Biochemist: Which surface does this antibody Fv cover? The target is a VRR-NUC domain-containing protein from Nevevirus: MNEAKFQNTVLKPRIKDTFPGCIVMKNDPNIIQGIPDLTVLYQDKYALLEVKKSRTAPHQPNQDYYIEEVQNMGGYARFVYPENIEEVLADMNLWFNK

The starting design is: VH: EVQLLESGGGLVQPGGSLRLSCAASGFIFKEYQMAWVRQAPGKGLEWVSRIGLSPKNIHYADSVKGRFTISRDNSKNTLYLQMNSLRAEDTAVYYCAGRDLQSGIVQSGARDRLFEHWGQGTLVTVSS VL: DIQMTQSPSSLSASVGDRVTITCRASQSISDYLAWYQQKPGKAPKLLIYKASTLQTGVPSRFSGSGSGTEFSLTISGLQPDDFATYYCQQGYSDTITFGQGTKVEIK

The predicted pose of the binder on its target:
């Protein structure tokens, strides 16, 4: 399954099902190169997600930078792919209910 | 099974240099934030340096800044510490330590700089 | 740097005792506090993170509490395996700091 199909047909539906009433925004890489693909707004918090087609897919240096910068700000940011989607959703649930 | 194995410790004179290595296995190294933590004989733990996934996320304790350089080679699954201008107070066991950003500890995608996995350490002795 | 002060520096206790170790931060660190156990000649082992969450495999007799500037580690029903040195660590700032350690000894 390619990255766009995973994002649109699996990941985004699962996010909306797991966090009822959340807002999922697609971030524009043409404005901020390397920005994580998705921002999820839920309750009083946010999560940024960089979508990969697999665990072994290469990380780009600017993707690593933004993931770490959001974490350094005290926010939530992670890579997500088919192999870890259940773990990420459970982890985000703990984050949002903190 | 995650394994971290330090090497490169030894006896060195003040003003000398050593390069420590930490060989990593059992996990995807490029997903780990890595660090060096040292412990002088009979003393407590002292953080030395940490390196994130991005080369822009490198930090040093004030006591070693300008003398020590942390680096990583993701193709070799290896963390390094270049130690220059060594002093007697640098005498310690040096531990390689790391944290997985992508799995493991709950809330792994949030701020919390901690050390999930540790090597067994390598002894550096700085003495005349 | 955020200073981490542990109390006491050492304590003597018997098997079965309840012991409490405290850790104070020089400024608020929210709940970004970890506890480590270290036995002689061995690397530290993570016990607790986020002030109160037990690491996988850590016995339930260990518990942590606190937020902001004051934290504690409690061992309820001390076992022979628990005689060790314990360190707190803040994970809030870019520069990491540990408490000075608390040695728990057999009485």
């Amino acid at each position: 399954m390619n990255e766009a199909k995973f994002q649109n047909t699996v990941l985004k539906p699962r996010i909306k099902d797991t966090f009822p009433g959340c807002i999922v925004m697609k971030n524009d890489p043409n404005i901020i190169q390397g920005i994580p693909d998705l921002t999820v707004l839920y309750q009083d918090k946010y999560a940024l997600l960089e979508v990969k087609k697999s665990r072994t897919a290469p990380h780009q240096p600017n993707q690593d930078y933004y993931i770490e910068e959001v974490q350094n700000m005290g926010g939530y940011a992670r890579f997500v792919y088919p192999e870890n989607i259940e773990e990420v959703l459970a982890d985000m649930n703990l984050w949002f209910n903190k | 099974e995650v394994q971290l194995l330090e090497s490169g410790g030894g006896l060195v004179q003040p003003g000398g240099s050593l390069r420590l290595s930490c060989a990593a296995s059992g996990f995807i190294f490029k997903e780990y934030q890595m660090a060096w933590v040292r412990q002088a004989p009979g003393k407590g733990l002292e953080w030395v340096s940490r390196i994130g996934l991005s080369p822009k996320n490198i930090h040093y304790a004030d006591s070693v800044k300008g003398r020590f350089t942390i680096s990583r080679d993701n193709s070799k699954n290896t963390l390094y510490l270049q130690m220059n201008s060594l002093r007697a107070e640098d005498t310690a066991v040096y531990y390689c330590a790391g944290r997985d950003l992508q799995s493991g500890i709950v809330q792994s995608g949030a701020r919390d700089r901690l050390f999930e996995h540790w090597g067994q350490g390598t002894l550096v002795t700085v003495s005349s | 740097d955020i200073q981490m002060t542990q109390s006491p520096s050492s304590l003597s206790a018997s098997v079965g005792d309840r012991v409490t170790i405290t850790c104070r931060a020089s400024q608020s660190i929210s709940d970004y506090l970890a506890w480590y156990q270290q036995k002689p000649g061995k690397a530290p082992k993570l016990l607790i993170y986020k002030a109160s969450t037990l690491q996988t495999g850590v016995p339930s007799r260990f518990s942590g509490s606190g937020s902001g500037t004051e934290f504690s580690l409690t061992i309820s029903g001390l076992q022979p395996d628990d005689f060790a040195t314990y360190y707190c660590q803040q994970g809030y700032s870019d520069t990491i700091t540990f408490g000075q350690g608390t040695k728990v000894e057999i009485k």

Structural biologist: It covers a target helix running through Asp64, Tyr65, Glu68 and Asn72, the strand carrying Arg78 and Phe79, a loop with Arg55 and His59, and Leu94 near the C-terminus. The heavy-chain CDRs supply nearly all the contact. Numbering is sequential along each chain, not a standard antibody scheme. Every structure and binding effect here is computed and would need confirming by experiment.

Biochemist: In heavy-chain CDR3, Val106 rests on target Leu94 and Arg111 hydrogen-bonds to the target's Asn72 backbone. With V106L and R111S, should we expect improvement?

Structural biologist: No, expect no meaningful change. Leu106 has no stable contact, while Ser111 bonds to target Gln71 and heavy-chain Leu101 settles against target Ile67 and Phe79. Gains and losses may cancel, and the start remains the working design.

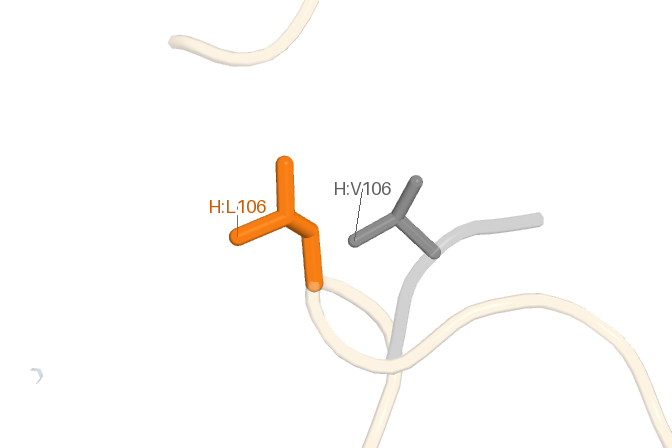
Heavy-chain V106L, overlaid on the new pose, with the old side chain gray and the new orange; target residues, elsewhere blue, are too distant to draw. Each close-up shows one of several predicted models, with close polar atoms joined by dashes; the discussion ignores those that don't recur across predictions.

Biochemist: Heavy-chain Glu31, in CDR1, grazes target Arg55, His59 and Tyr81; Leu101 grazes target Glu68, Gln71 and Arg78. Is the E31M, L101Q mutant worth synthesizing for tighter binding?

Structural biologist: Probably not; predicted binding looks unchanged. Met31 lies against target His59, Gln101 hydrogen-bonds to target Gln71, and light-chain Asp31 pairs with target Lys98. Why these bring no gain is unclear.

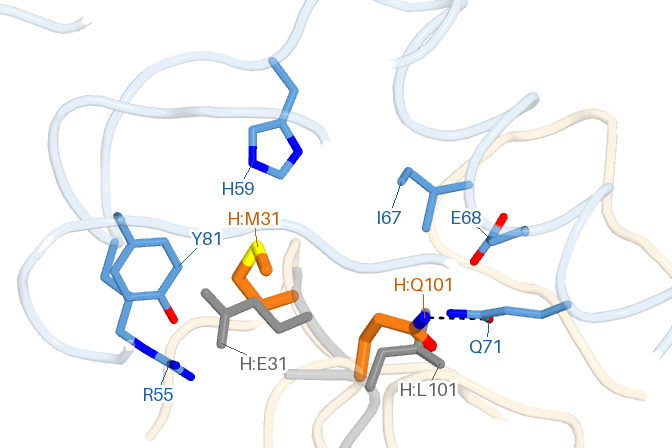
Heavy-chain E31M and L101Q with target His59, Gln71 and Tyr81.

Biochemist: Heavy-chain Gly109, in CDR3, brushes target Gln71 and Gly75. With G109S, is binding tightened or loosened?

Structural biologist: Loosened, by the prediction, and no reliable pose emerges. The loop may need glycine's flexibility or small size, but there are no contacts to check that against.

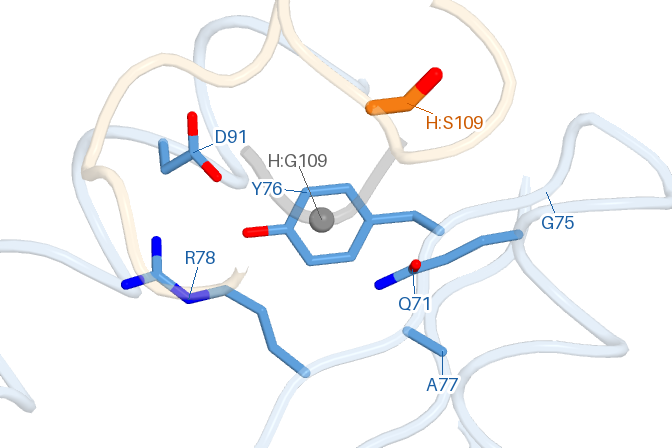
Heavy-chain G109S, laid onto the earlier pose, near target Gln71 and Gly75.

Biochemist: Light-chain Tyr32, in CDR1, has no lasting target contact. Good or bad for binding: Y32D?

Structural biologist: Neither, as modelled. Aspartate makes no lasting contact either, so the position probably lies outside the interface.

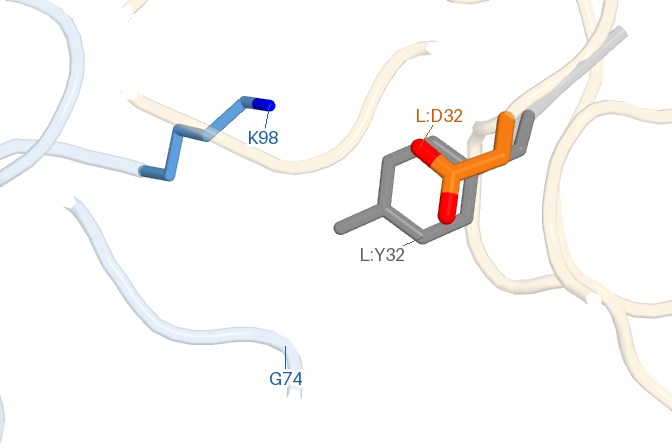
Light-chain Y32D with target Gly74 and Lys98.

Biochemist: Light-chain Lys50, in CDR2, sits near the similarly charged target Lys98. If we combine K50Q with heavy-chain R111S, replacing the arginine bonded to target Asn72, should binding improve?

Structural biologist: No, expect much the same. Gln50 removes the like-charge pairing but only skims Lys98; Ser111 again bonds to target Gln71, and heavy-chain Leu101 meets target Ile67 and Phe79. The repulsion may have cost little. We still work from the start.

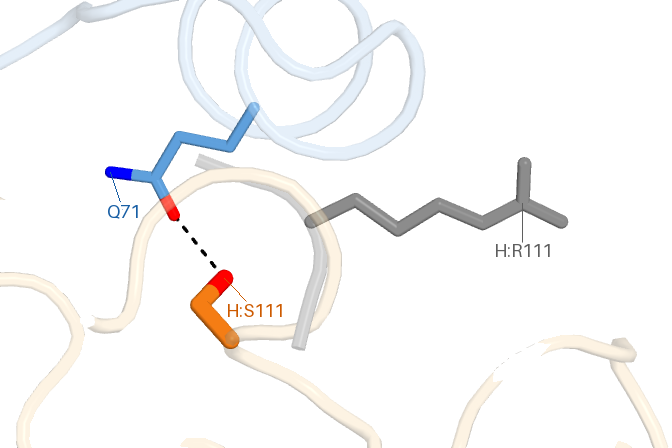
Heavy-chain R111S, overlaid on the new pose, beside target Gln71.

Biochemist: Heavy-chain Asn57, in CDR2, hydrogen-bonds to target Glu68 and Asn72, while Leu101 only skims target Glu68, Gln71 and Arg78. Is N57H with L101V worth making?

Structural biologist: Yes, likely worth it: predicted binding improves, and this becomes the working design. His57 lies along target Tyr65, Glu68 and Glu69, hydrogen-bonding to both glutamates. Val101 meets target Phe79 and bonds through its backbone to target Gln71. Heavy-chain Leu53 also reaches Phe79, and heavy-chain Gln102 trades a backbone bond to target Arg78 for a bond to target Tyr81. A ring that donates hydrogen bonds plausibly suits this acidic helix, though the substitutions' shares cannot be separated.

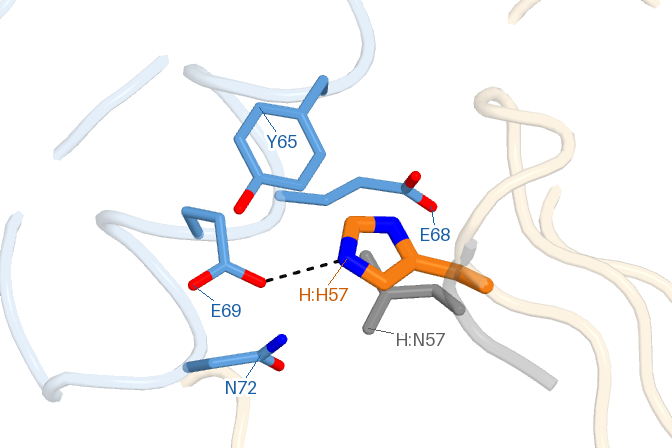
Heavy-chain N57H with target Tyr65, Glu68, Glu69 and Asn72.

Biochemist: In heavy-chain CDR1, Ile28 leans on target Arg55; Lys30 leans on target His59 and bonds to the Thr56 and Ala57 backbone. Do I28L and K30Q tighten or loosen binding?

Structural biologist: Tighten it, by the look of the prediction, so both join the working design. Leu28 keeps Arg55, and Gln30 keeps His59 and the Ala57 bond. The contacts don't explain the gain, though shedding a positive charge near this basic loop might help.

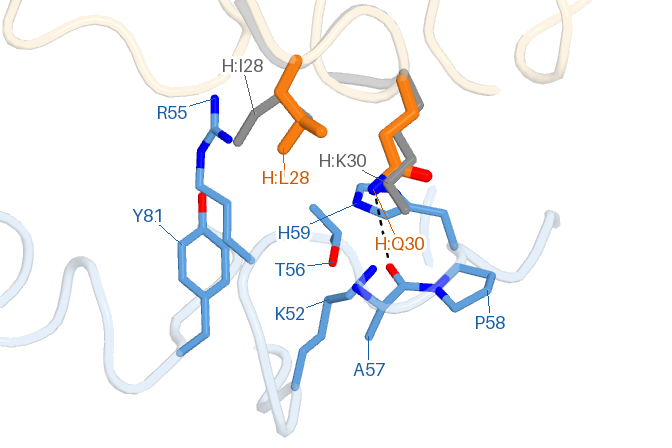
Heavy-chain I28L and K30Q with target Arg55, Thr56, Ala57 and His59.

Biochemist: Take those same residues, Leu28 on target Arg55 and Gln30 on target Ala57 and His59. Good or bad: heavy-chain L28P with Q30R?

Structural biologist: Very bad, as computed. Pro28 scarcely reaches Arg55, and Arg30 keeps His59 but loses the Ala57 bond. Heavy-chain Glu31, Val101 and Gln102 each lose contact too. Proline may distort the loop, or arginine's charge may be unwelcome.

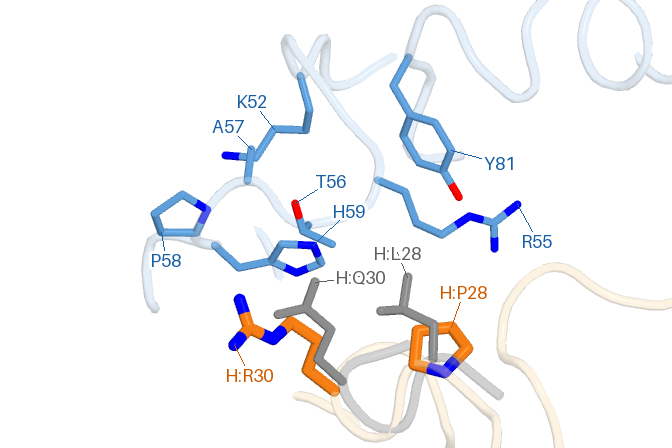
Heavy-chain L28P and Q30R with target Arg55, Ala57 and His59.

Biochemist: Heavy-chain Gln102, in CDR3, lies against target Arg78 and Phe79, hydrogen-bonding to Arg78, Tyr81 and the Phe79 backbone. If we introduce Q102E, should we expect improvement?

Structural biologist: No, expect a steep decline. Glu102 retains only Phe79 packing and a bond from its backbone to Arg78. The pose moves, and despite new contacts elsewhere, heavy-chain CDR1 loses its bonds to target Ala57 and His59. Glutamine's amide can donate a hydrogen bond to a backbone carbonyl; glutamate's carboxylate cannot, which is the likely problem.

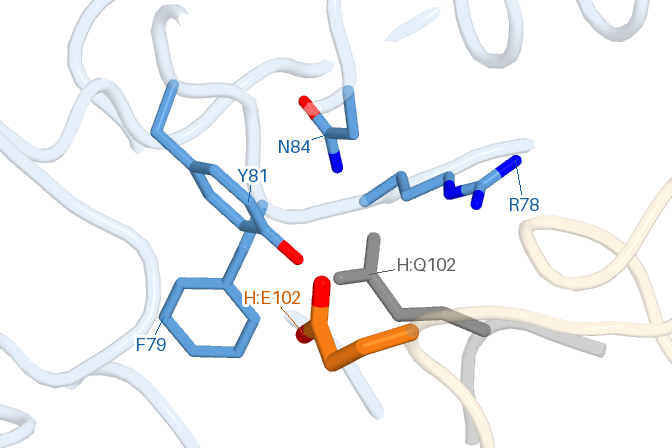
Heavy-chain Q102E with target Arg78, Phe79 and Tyr81.

Biochemist: Is a mutant pairing heavy-chain Q102E with Q30R worth synthesizing? It replaces the glutamines bonded to the target's Phe79 and Ala57 backbone.

Structural biologist: No, it is predicted to bind far worse. In a shifted pose, Glu102 forms a salt bridge with target Lys52 and bonds to target His59 and Tyr81, while Arg30 only grazes the target loop. The salt bridge apparently cannot make up for the lost backbone bonds.

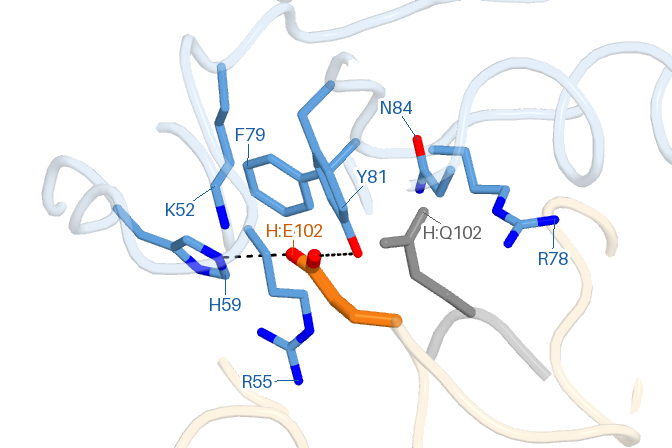
Heavy-chain Q102E with target Lys52, His59, Phe79 and Tyr81.

Biochemist: Heavy-chain Arg113 now just brushes target Asn72. With R113N, plus Q102E at the target strand, is binding tightened or loosened?

Structural biologist: Greatly loosened, in the model. Asn113 has no stable contact, Glu102 again misses the Phe79 backbone, and heavy-chain Glu31 and Val101 lose hydrogen bonds. Q102E alone is enough for such a drop, so we learn little about R113N.

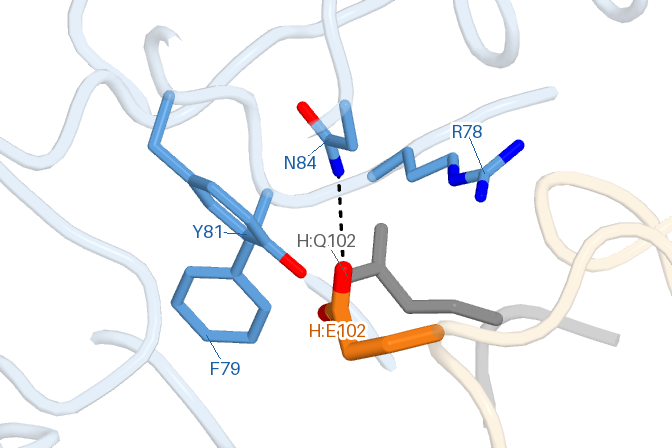
Heavy-chain Q102E beside target Arg78, Phe79, Tyr81 and Asn84.

Biochemist: Heavy-chain Val101 touches target Phe79 and bonds through its backbone to target Gln71. Good or bad: V101M?

Structural biologist: Very bad, by prediction. Met101 merely skims Gln71, heavy-chain Leu53 leaves Phe79, and heavy-chain Glu31 leaves target His59. Compact valine probably fits this arrangement better than a long side chain; the original leucine made little contact too.

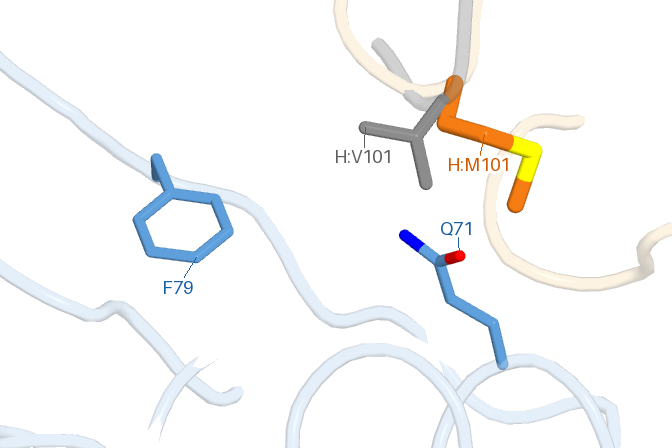
Heavy-chain V101M with target Gln71 and Phe79.

Biochemist: Heavy-chain Val106 still rests on target Leu94. With V106A, should we expect the binder to improve?

Structural biologist: Yes, improvement is expected, and the working design takes it. Ala106 nestles against target Asp91, Leu94 and Trp95, and its backbone bonds to target Lys98. Heavy-chain Glu31 gains packing on target Tyr81, while heavy-chain Gln102 loses its bond there. A smaller side chain seems to let the loop approach the helix, consistent with the larger leucine losing contact.

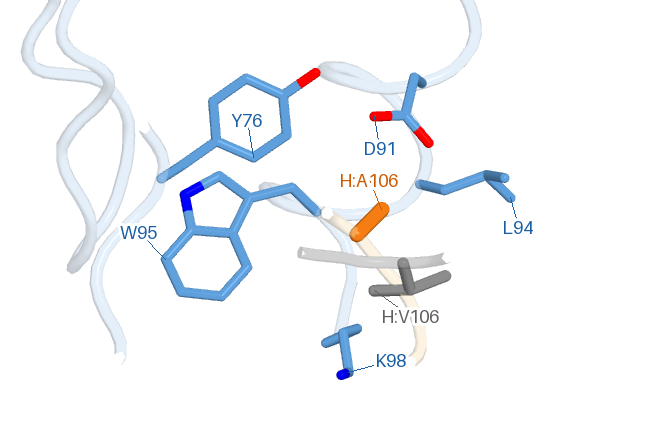
Heavy-chain V106A with target Asp91, Leu94, Trp95 and Lys98.

Biochemist: Nearby, heavy-chain Ser103 has no lasting contact and Gln107 grazes target Leu94 and Lys98. Is S103I with Q107Y worth making?

Structural biologist: No, it probably binds worse, going by the prediction. Tyr107 gains packing on Leu94, and Ile103 finds no partner. The contacts don't account for the decline; extra bulk might disturb the loop.

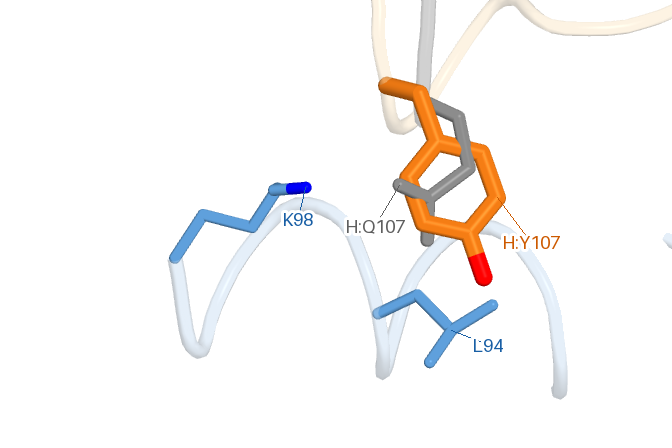
Heavy-chain Q107Y with target Leu94 and Lys98.

Biochemist: Heavy-chain Phe27 brushes target Arg55, and Arg111 now shares a backbone-to-backbone bond with target Gln71. Do F27Y and R111H tighten or loosen binding?

Structural biologist: Loosen it, as modelled. Tyr27 leans on Arg55, and His111 touches target Asn72 and bonds to its backbone. But the Gln71 bond goes, along with heavy-chain Ala110's packing there and heavy-chain Glu31's on target Tyr81. Those losses may outweigh the gains, though either substitution could be responsible.

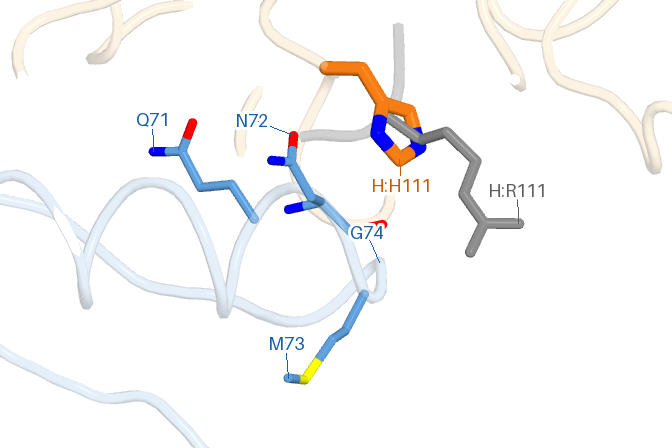
Heavy-chain R111H with target Gln71 and Asn72.

Biochemist: Heavy-chain Leu28 touches target Arg55, while Glu31 packs against and bonds to target His59 and Tyr81. Good or bad: L28I with E31Y?

Structural biologist: Bad, as predicted. Ile28 keeps Arg55. Tyr31 spreads across target His59, Phe79 and Tyr81 and bonds to His59 and the Arg55 backbone, but the Tyr81 bond is gone and heavy-chain Val101 loses Phe79. The ring may crowd its neighbour, or the return to isoleucine may matter.

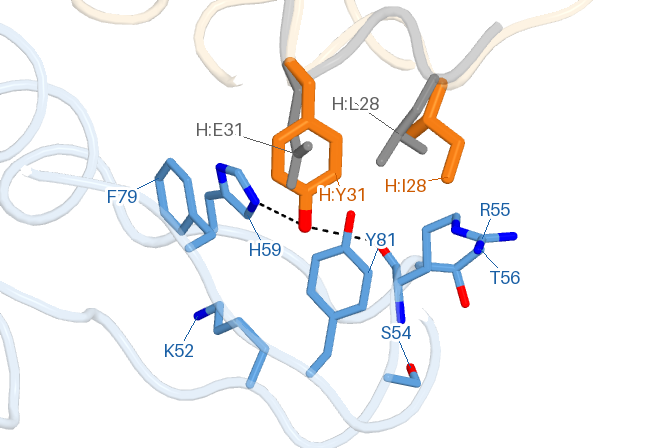
Heavy-chain L28I and E31Y with target Arg55, His59, Phe79 and Tyr81.

Biochemist: Heavy-chain Gln30 holds target Ala57 and His59, and Ile105 lies on target Tyr76 and Arg78. With Q30L and I105N, should we expect improvement?

Structural biologist: No, expect a decline. Leu30 keeps His59, but its side chain cannot bond to Ala57. Asn105 leaves the strand and only brushes target Asp91 and Leu94. Either the lost hydrogen bond or the lost nonpolar packing could explain it.

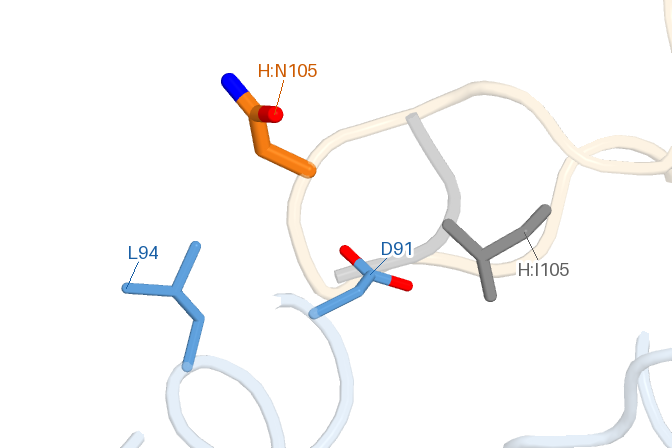
Heavy-chain I105N, overlaid on the new pose, near target Asp91 and Leu94.

Biochemist: Heavy-chain Glu31 engages target His59 and Tyr81, and Gln102 engages target Arg78 and Phe79. Is E31R with Q102E worth synthesizing?

Structural biologist: No, its predicted binding is far weaker. Arg31 bonds to His59 and touches target Asp64; Glu102 touches His59 and Phe79 without hydrogen bonds. The pose shifts, giving heavy-chain Lys56 a salt bridge to target Glu69 but detaching heavy-chain Leu28 and Gln30. Losing the amide at 102 probably suffices to explain this.

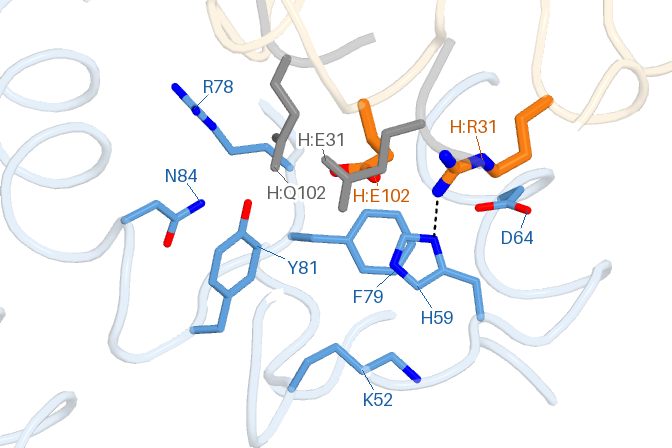
Heavy-chain E31R and Q102E with target His59, Asp64, Phe79 and Tyr81.

Biochemist: Which design is best overall?

Structural biologist: The one carrying heavy-chain I28L, K30Q, N57H, L101V and V106A. It is predicted to bind far better than the start, with a confidently modelled interface: VH: EVQLLESGGGLVQPGGSLRLSCAASGFLFQEYQMAWVRQAPGKGLEWVSRIGLSPKHIHYADSVKGRFTISRDNSKNTLYLQMNSLRAEDTAVYYCAGRDVQSGIAQSGARDRLFEHWGQGTLVTVSS VL: DIQMTQSPSSLSASVGDRVTITCRASQSISDYLAWYQQKPGKAPKLLIYKASTLQTGVPSRFSGSGSGTEFSLTISGLQPDDFATYYCQQGYSDTITFGQGTKVEIK

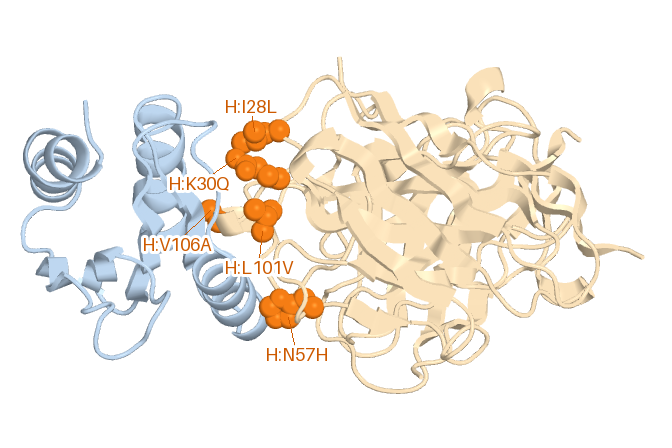
The final complex, target pale blue and binder pale orange, with side chains that differ from the start as orange spheres.

Biochemist: So what does this target want from a binder?

Structural biologist: The predictions favor a heavy-chain grip. On the target's acidic helix, they favor Leu53 and Ser54 bonding through their backbones to Glu68, with histidine at 57 reaching both glutamates. At the target's basic loop, they favor leucine at 28, neutral glutamine at 30 and glutamate at 31, though these were only changed alongside other positions.

The clearest preferences are in heavy-chain CDR3: compact valine at 101, glutamine at 102 to bond to the target strand, and small alanine at 106 against the C-terminal helix. Keeping nonpolar Ile105 and Gly109 also looks prudent.

They argue against glutamate at heavy-chain 102, methionine at 101 and serine at 109, and less directly against proline at 28 or arginine at 30. Extra bulk or a new salt bridge is no guarantee of better predicted binding, especially when existing backbone hydrogen bonds are lost.